# Fitting a nanobody to COMM domain-containing protein 3

A phenylalanine near the end of a helix marked the binding site on COMM domain-containing protein 3 from Paramecium, offering an aromatic ring amid many polar and charged side chains. A nanobody was mutated against this surface, each new design being built on the best design so far. Every structure and binding outcome described here came from computation, not experiment.

Target sequence: MNIQETKNIPEEVAKGLGQLAKDPFTQQNFDKLSKCVFMNLAGEENNTKILDQLNSEPLTNELFNLILLFTVQCIKLQLMEIEISTNLYDYGFDQTIVDGYIKKFTQFKQFVNDPDNAIIAANFESKIGFNYLVDVDWQQEIVVSSKYANKVYQEIYKIQLHTKSTDNKDKDIVFKCTLPQLIEINNQLGIMVKNIESSSDLKHLK

Starting nanobody: QVQLQESGGGLVQAGGSLRLSCAASGSTSSFYWMGWYRQAPGKQREFVAISNNVGNAVAGSVKGRFTISRDNAKNTVYLQMNSLEPEDTAVYYCNVYDDDTDYWGQGTQVTVSA

Structure prediction before any mutation:
């Protein structure tokens, strides 16, 4: 393995799964949600009904997305079953959950390895890519109220994130915030960058 | 609670055909994966074919000779085996995986003579 190649699951996915593994909701529902992930990846349209049954819980979408991202990375990195199992144990999942996940992963691999299912494999890669920030635009807006005799001034900042997916599709994300909110966003981004720079693995990639 | 009944095995000459059936009874839930595996004497159990509600897959070693199909109304999966070769001799097992439970049939013997 060359030094520039990593076989590691992205830290944000690993950390998210490790944190969620401590929650009883995760332990109770991992098997059902991982089934939904593999049904979704294989093109089964009825998987949304299972997700809808659980969708009243705030962790459902987060857990589903983390399992999906984990699964995509395992396939892209061509991890062996022992490597996948080791990661799941390290996150805090027990043998029953790990064995169930590995069974589903194996059946999915058997399904997509048949050339007749190549369209499903191609759609998998295009749907699972991360969007990358390409550019940022912003505009200050001043909100003026004349509802009362006094004017009220509020500075609003329109932020437009220009993103591009791994399949080269453009997507803009637009939001508005106040100056204190923008300062908070900047502070949180600074904390994130500091955390990333302190990781020895990421320092080697620069 | 799910019980699997395989049928259709037997003795056949090389070049011949067999059709295996596996009927699932007990739970009426629609399972996502139904499949066939086989085990030759002294060998590990190996993947033959799998089916879900979207499509089918077969192992590369039998691609073009074996076809899997299913009848969801009967909860039954079929394996059509054409152009059989002596190396296809094995016990063939039906497998259903649903709700984290792995169900296996008792197996049906397929013997291909030269």
């Amino acid at each position: 393995m060359n030094i520039q190649e990593t076989k590691n699951i992205p830290e944000e996915v690993a950390k998210g799964l490790g944190q969620l593994a401590k929650d009883p909701f995760t332990q109770q529902n991992f098997d059902k949600l991982s089934k939904c992930v593999f049904m979704n990846l294989a093109g089964e349209e009825n998987n949304t009904k299972i997700l809808d049954q659980l969708n009243s819980e705030p962790l459902t979408n987060e857990l589903f997305n983390l399992i999906l991202l984990f699964t995509v990375q395992c396939i892209k990195l061509q991890l062996m079953e022992i490597e996948i199992s080791t990661n799941l144990y390290d996150y805090g999942f027990d043998q029953t959950i790990v064995d169930g996940y590995i069974k589903k992963f194996t059946q999915f691999k058997q399904f997509v390895n048949d050339p007749d299912n190549a369209i499903i494999a191609a759609n998998f890669e295009s749907k699972i890519g991360f969007n990358y920030l390409v550019d940022v635009d912003w505009q200050q807006e001043i909100v003026v109220s004349s509802k009362y005799a006094n004017k009220v001034y509020q500075e609003i900042y329109k932020i437009q994130l220009h993103t591009k997916s791994t399949d080269n599709k453009d997507k803009d994300i637009v939001f508005k915030c106040t100056l204190p909110q923008l300062i908070e966003i900047n502070n949180q981004l600074g904390i994130m960058v500091k955390n990333i720079e302190s990781s020895s693995d990421l320092k080697h990639l620069k | 609670q799910v019980q699997l009944q395989e049928s259709g095995g037997g003795l056949v000459q090389a070049g011949g055909s067999l059709r295996l059936s596996c009927a699932a009874s007990g739970s009426t839930s629609s399972f996502y994966w139904m499949g066939w595996y086989r085990q030759a004497p002294g060998k590990q159990r190996e993947f033959v074919a799998i089916s879900n509600n979207v499509g089918n897959a077969v192992a590369g070693s039998v691609k073009g000779r074996f076809t899997i199909s299913r009848d969801n109304a009967k909860n039954t999966v079929y394996l059509q085996m054409n152009s059989l070769e002596p190396e296809d001799t094995a016990v063939y097992y039906c497998n259903v995986y649903d709700d984290d439970t792995d169900y296996w049939g008792q197996g049906t013997q397929v013997t291909v003579s030269a």

Numbering runs sequentially along each chain, without an antibody scheme. That phenylalanine, target F111, initially lay against nanobody W33 from CDR1, the first binding loop, and N52 and A57 from CDR2. Nanobody Y32 rested on target M39 and E44, while aspartates in CDR3 formed salt bridges with target K35 and K103.

## CDR1 and CDR2 around target F111

Relative to the starting design, G55N was predicted to weaken the association with the target. In CDR2, glycine had only grazed target F111. Asparagine packed against target F111 and I120 and hydrogen-bonded to the backbone of A42. Nanobody N52 also gained a hydrogen bond to target E44, but framework Y37 lost its bond to target Q110. That loss, or the loss of glycine's backbone freedom, may have outweighed the gains, though the contacts did not settle it. G55 stayed.

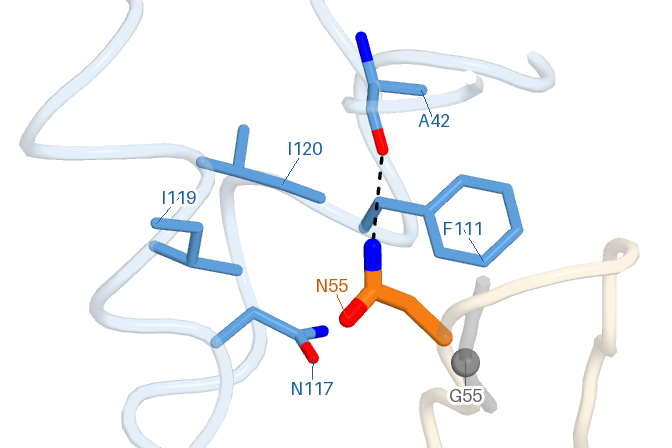
G55N is shown near target A42, F111 and I120, with the old side chain gray, the new one orange and target residues blue. Here and below, any dashes link polar atoms that lie close in one sampled model; the discussion ignores those that don't recur across predictions.

For W33M+N56L, predicted binding deteriorated sharply, and the pair was dropped. No reliable binding arrangement emerged, leaving only the old contacts as clues. Nanobody W33 had covered target Q107, F108 and F111, whereas N56 in CDR2 had made a backbone hydrogen bond to target N117. A flexible methionine may be a poor substitute for a flat ring against phenylalanines, but either mutation could have been responsible.

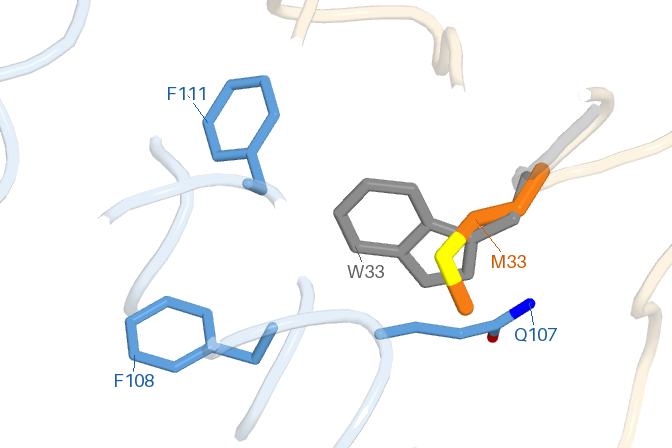
W33M is overlaid on the earlier design's pose, beside target Q107, F108 and F111.

## The surface from target D31 to E44 and its neighbors

Next came Y32H+V58A, and modelled binding improved. Histidine in CDR1 kept tyrosine's contact with target M39, reached K35 and hydrogen-bonded to E44. In CDR2, alanine preserved valine's backbone hydrogen bond to target D114, a bond that needs no particular side chain. Nanobody N53 and N95 also gained hydrogen bonds to target E44 and Q107, respectively. The added polar contacts plausibly helped, although neither mutation could be credited alone. This became the best design so far.

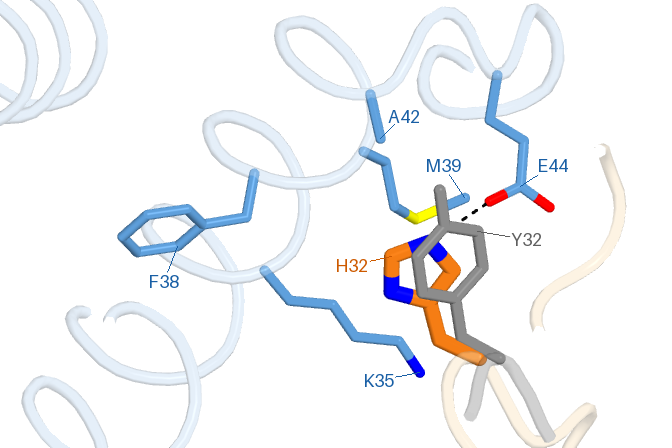
Y32H is shown with target K35, M39 and E44.

Introducing H32F+D100M gave tighter predicted binding. Phenylalanine packed against target M39, A42 and E44, while the hydrogen bonds to E44 from nanobody positions 32 and 53 disappeared. In CDR3, D100 had held a negative charge beside target D31. Methionine removed that charge, kept the backbone hydrogen bond and packing with D31, and reached target T96. Reduced repulsion and more nonpolar packing could explain the gain, although nanobody D99 now approached the same aspartate. Both mutations were carried forward.

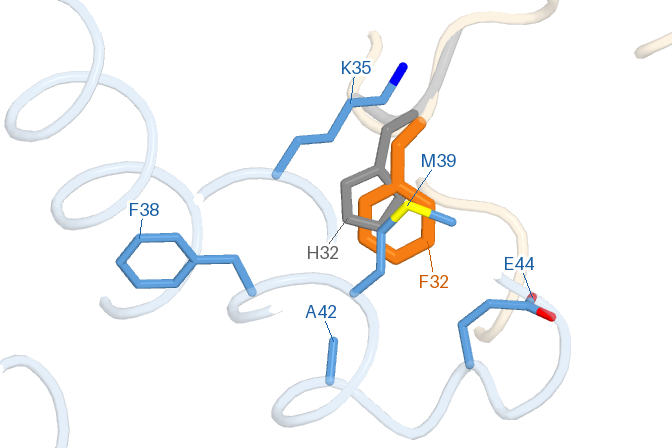
H32F is shown with target M39, A42 and E44.

N95H+D99R appeared to diminish computed affinity greatly, and neither was kept. This design could not be placed on the target with confidence. In CDR3, N95 had hydrogen-bonded to target K103 and Q107, an arrangement that a bulkier histidine might not reproduce. Arginine at nanobody position 99 could in principle have attracted target D31, but it is also much longer than aspartate. The two effects could not be separated.

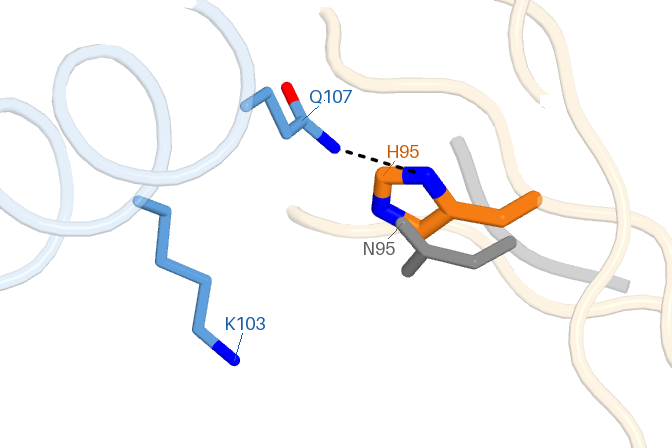
N95H is shown beside target K103 and Q107.

## Nanobody position 32 and the CDR2 turn

Compared with the best design so far, F32W+G55R left the predicted association about the same. Tryptophan kept phenylalanine's contacts, added target K35 and F38, and hydrogen-bonded to E44. Arginine lay against target F111 and I120, where glycine had offered almost nothing. Nanobody Y37 gained a hydrogen bond to target Q107, but nanobody N52 and Y97 lost their packing on target F111 and K104, respectively. Gains and losses may have cancelled, and the pair was not adopted.

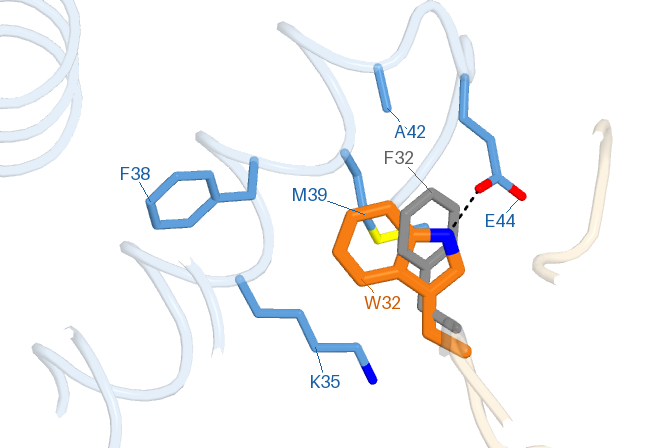
F32W is shown among target K35, F38, M39, A42 and E44.

For N56T, computed binding remained essentially unchanged. Threonine made the same backbone hydrogen bond to target N117 as asparagine, suggesting that this contact depended more on the path of CDR2 than on the side chain. Nanobody N95 lost its hydrogen bond to target Q107 at no evident cost. N56 was retained.

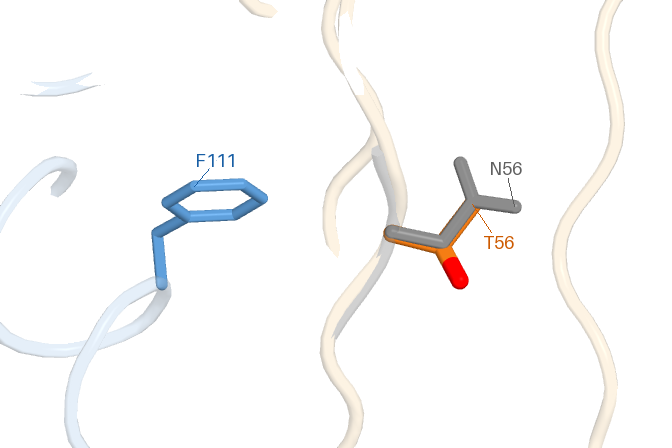
N56T is shown with target F111.

The next design carried F32Y+V54D, and modelled binding worsened greatly. It yielded no trustworthy complex and was set aside. Nanobody V54 had rested against target G43 and E44, so aspartate probably brought like charges together. Tyrosine also added a polar hydroxyl to the ring facing target M39 and A42, which may have contributed.

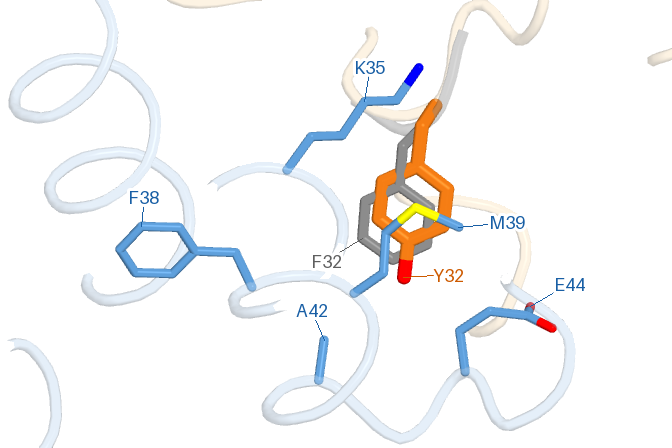
F32Y is superimposed on the earlier design's pose, near target F38, M39, A42 and E44.

## The target helix bearing K103, Q107 and F111

With W33F introduced, predicted binding became tighter. The smaller CDR1 ring gave up target A42 but still covered Q107, F108 and F111. Around it, nanobody F32 reached target F38, and nanobody Y37 and N53 gained hydrogen bonds to target Q107 and E44, respectively, although Y97 lost contact with target K104. Phenylalanine may have let its neighbors settle closer while preserving the aromatic packing. Here the gain belonged to a single mutation, and W33F joined the best design so far.

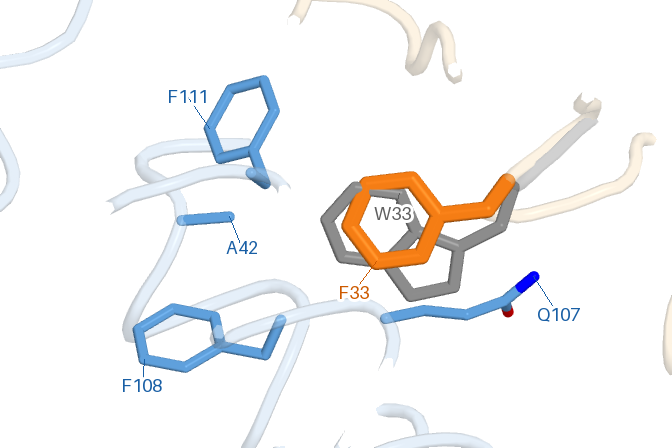
W33F is shown with target A42, Q107, F108 and F111.

N52G+A57P seemed to reduce predicted affinity severely. In CDR2, N52 had packed against target E44 and F111, whereas glycine scarcely reached F111. Proline kept alanine's contacts with target F111 and D114 and added Q110. Nanobody V54 gained contacts with target N117 and I120, but Y37 lost its hydrogen bonds to target Q107 and Q110, and nanobody I50 came away from Q110. Because glycine loosens a backbone and proline constrains it, the pair may have reshaped the loop at its neighbors' expense. Both were discarded.

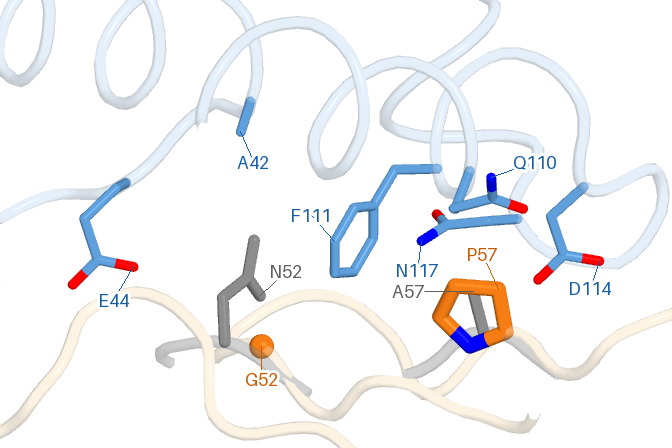
N52G+A57P is shown with target E44, Q110, F111 and D114.

Relative to the best design so far, D102L greatly weakened the modelled association, and no dependable pose was found. In CDR3, D102 had packed against target K103 and formed a salt bridge with it. Leucine can pack but cannot pair with a charge, so the lost salt bridge was a likely cause. D102 stayed.

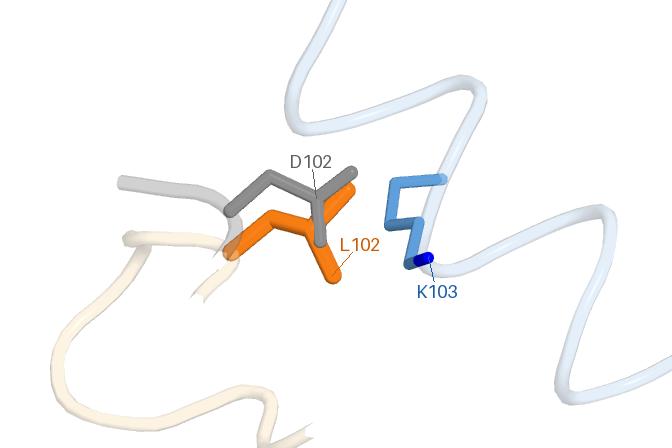
D102L is laid onto the earlier design's pose, next to target K103.

For F33W+V54D, predicted binding fell steeply, leaving no credible complex to inspect. Restoring tryptophan against target Q107, F108 and F111 undid a favorable mutation, and aspartate again replaced the valine beside target E44. Both designs containing V54D fared very badly, consistent with charge repulsion, although it was never tested alone. The pair was rejected.

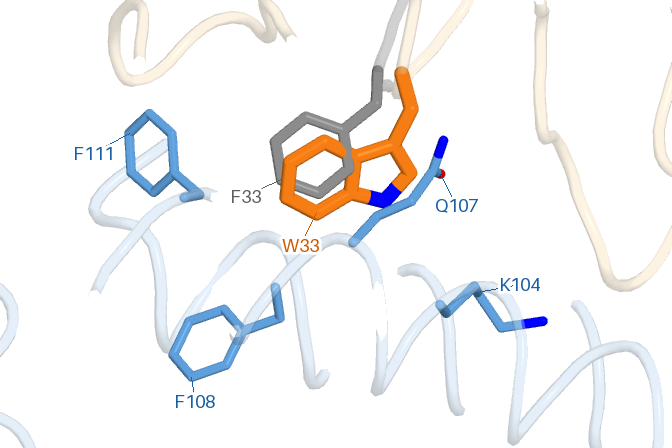
F33W is overlaid on the earlier design's pose, with target K104, Q107, F108 and F111.

Then came F33N+Y97T, for which computed binding was far worse and the pose uncertain. Nanobody F33 had covered target Q107, F108 and F111. In CDR3, Y97 had spanned target D31, G100 and K103, hydrogen-bonding to D31. Small polar side chains probably could not fill the space left by these rings, though the share of each was unknown. Neither mutation was kept.

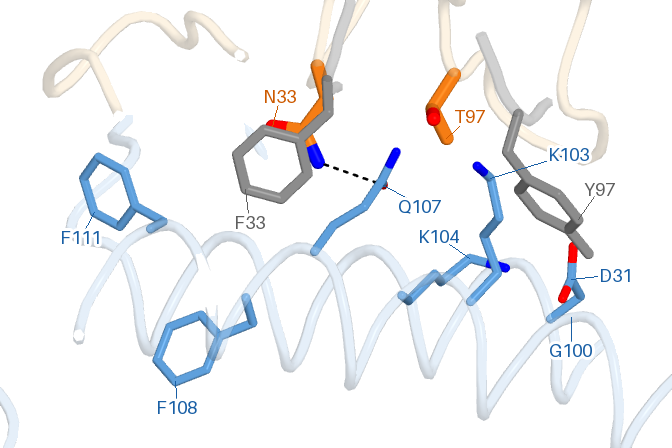
F33N+Y97T is shown with target D31, G100, K103, Q107, F108 and F111.

## CDR1 and CDR3 across the target helices

Introducing F32N+D102G gave much looser predicted binding, with no convincing placement on the target. Nanobody F32 had lain across target K35, F38, M39, A42 and E44, a broad surface for asparagine to cover. Glycine removed the charge that had paired with target K103. Given the result for D102L, that loss alone might have sufficed, so this design said little about position 32. It was not carried forward.

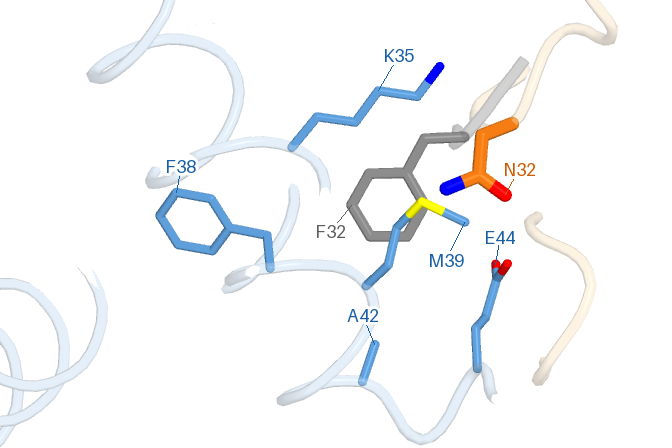
F32N is superimposed on the earlier design's pose, among target K35, F38, M39, A42 and E44.

F32Y+M100D appeared to lower modelled affinity sharply. Tyrosine kept target K35, F38 and M39, hydrogen-bonded to the F38 backbone and reached K104, but left A42 and E44. Aspartate still touched target D31 and T96, yet lost methionine's backbone hydrogen bond and returned a negative charge to the vicinity of D31. Nanobody Y37 also lost its bond to target Q110, while V54 and K63 lost packing on target G43 and D114, respectively. Repulsion and a shifted ring may both have disturbed the interface. Neither reversion was kept.

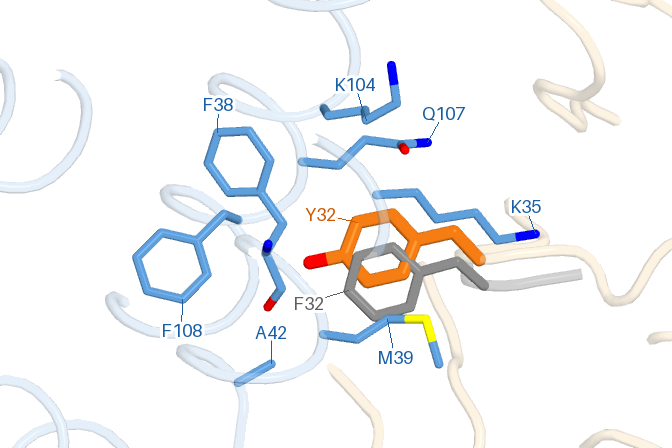
F32Y is shown with target K35, F38, M39, A42 and K104.

## What this target wants from a binder

The best design overall carried Y32F+W33F+V58A+D100M and was predicted to bind far better than the start, with a confidently modelled interface.

Final nanobody: QVQLQESGGGLVQAGGSLRLSCAASGSTSSFFFMGWYRQAPGKQREFVAISNNVGNAAAGSVKGRFTISRDNAKNTVYLQMNSLEPEDTAVYYCNVYDDMTDYWGQGTQVTVSA

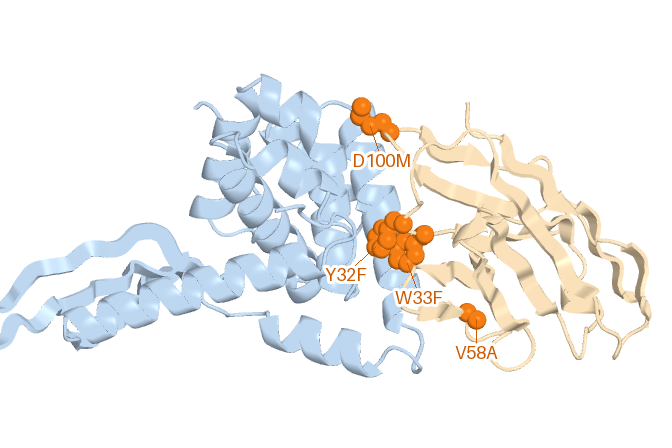
The whole final complex is shown with the target pale blue, the nanobody pale orange and side chains that differ from the start as orange spheres.

The predictions favor aromatic rings in CDR1. At position 33, phenylalanine suited target Q107, F108 and F111 better than tryptophan. At position 32, phenylalanine covered target F38, M39 and A42, although that position was never mutated alone. In CDR3, they favor charge matched to its surroundings: aspartate at 102 opposite target K103 and, less certainly, uncharged methionine at 100 beside target D31.

Around this core, the favored design kept hydrogen-bonding side chains at nanobody Y37, N53, N95 and Y97, packing from N52 and V54, and backbone bonds at 56 and 58. Salt bridges joined nanobody D98 to target K35, and framework K63 to target D114 and D116.

The predictions argue against removing the charge at 102 or placing asparagine at 55. On the weaker evidence of paired mutations, they also discourage acids facing target D31 or E44, losing the rings at 32, 33 or 97, and the combinations N95H+D99R and N52G+A57P. Extra contacts at a mutated residue did not guarantee better predicted binding, so each mutation is best judged by its effect on the whole interface.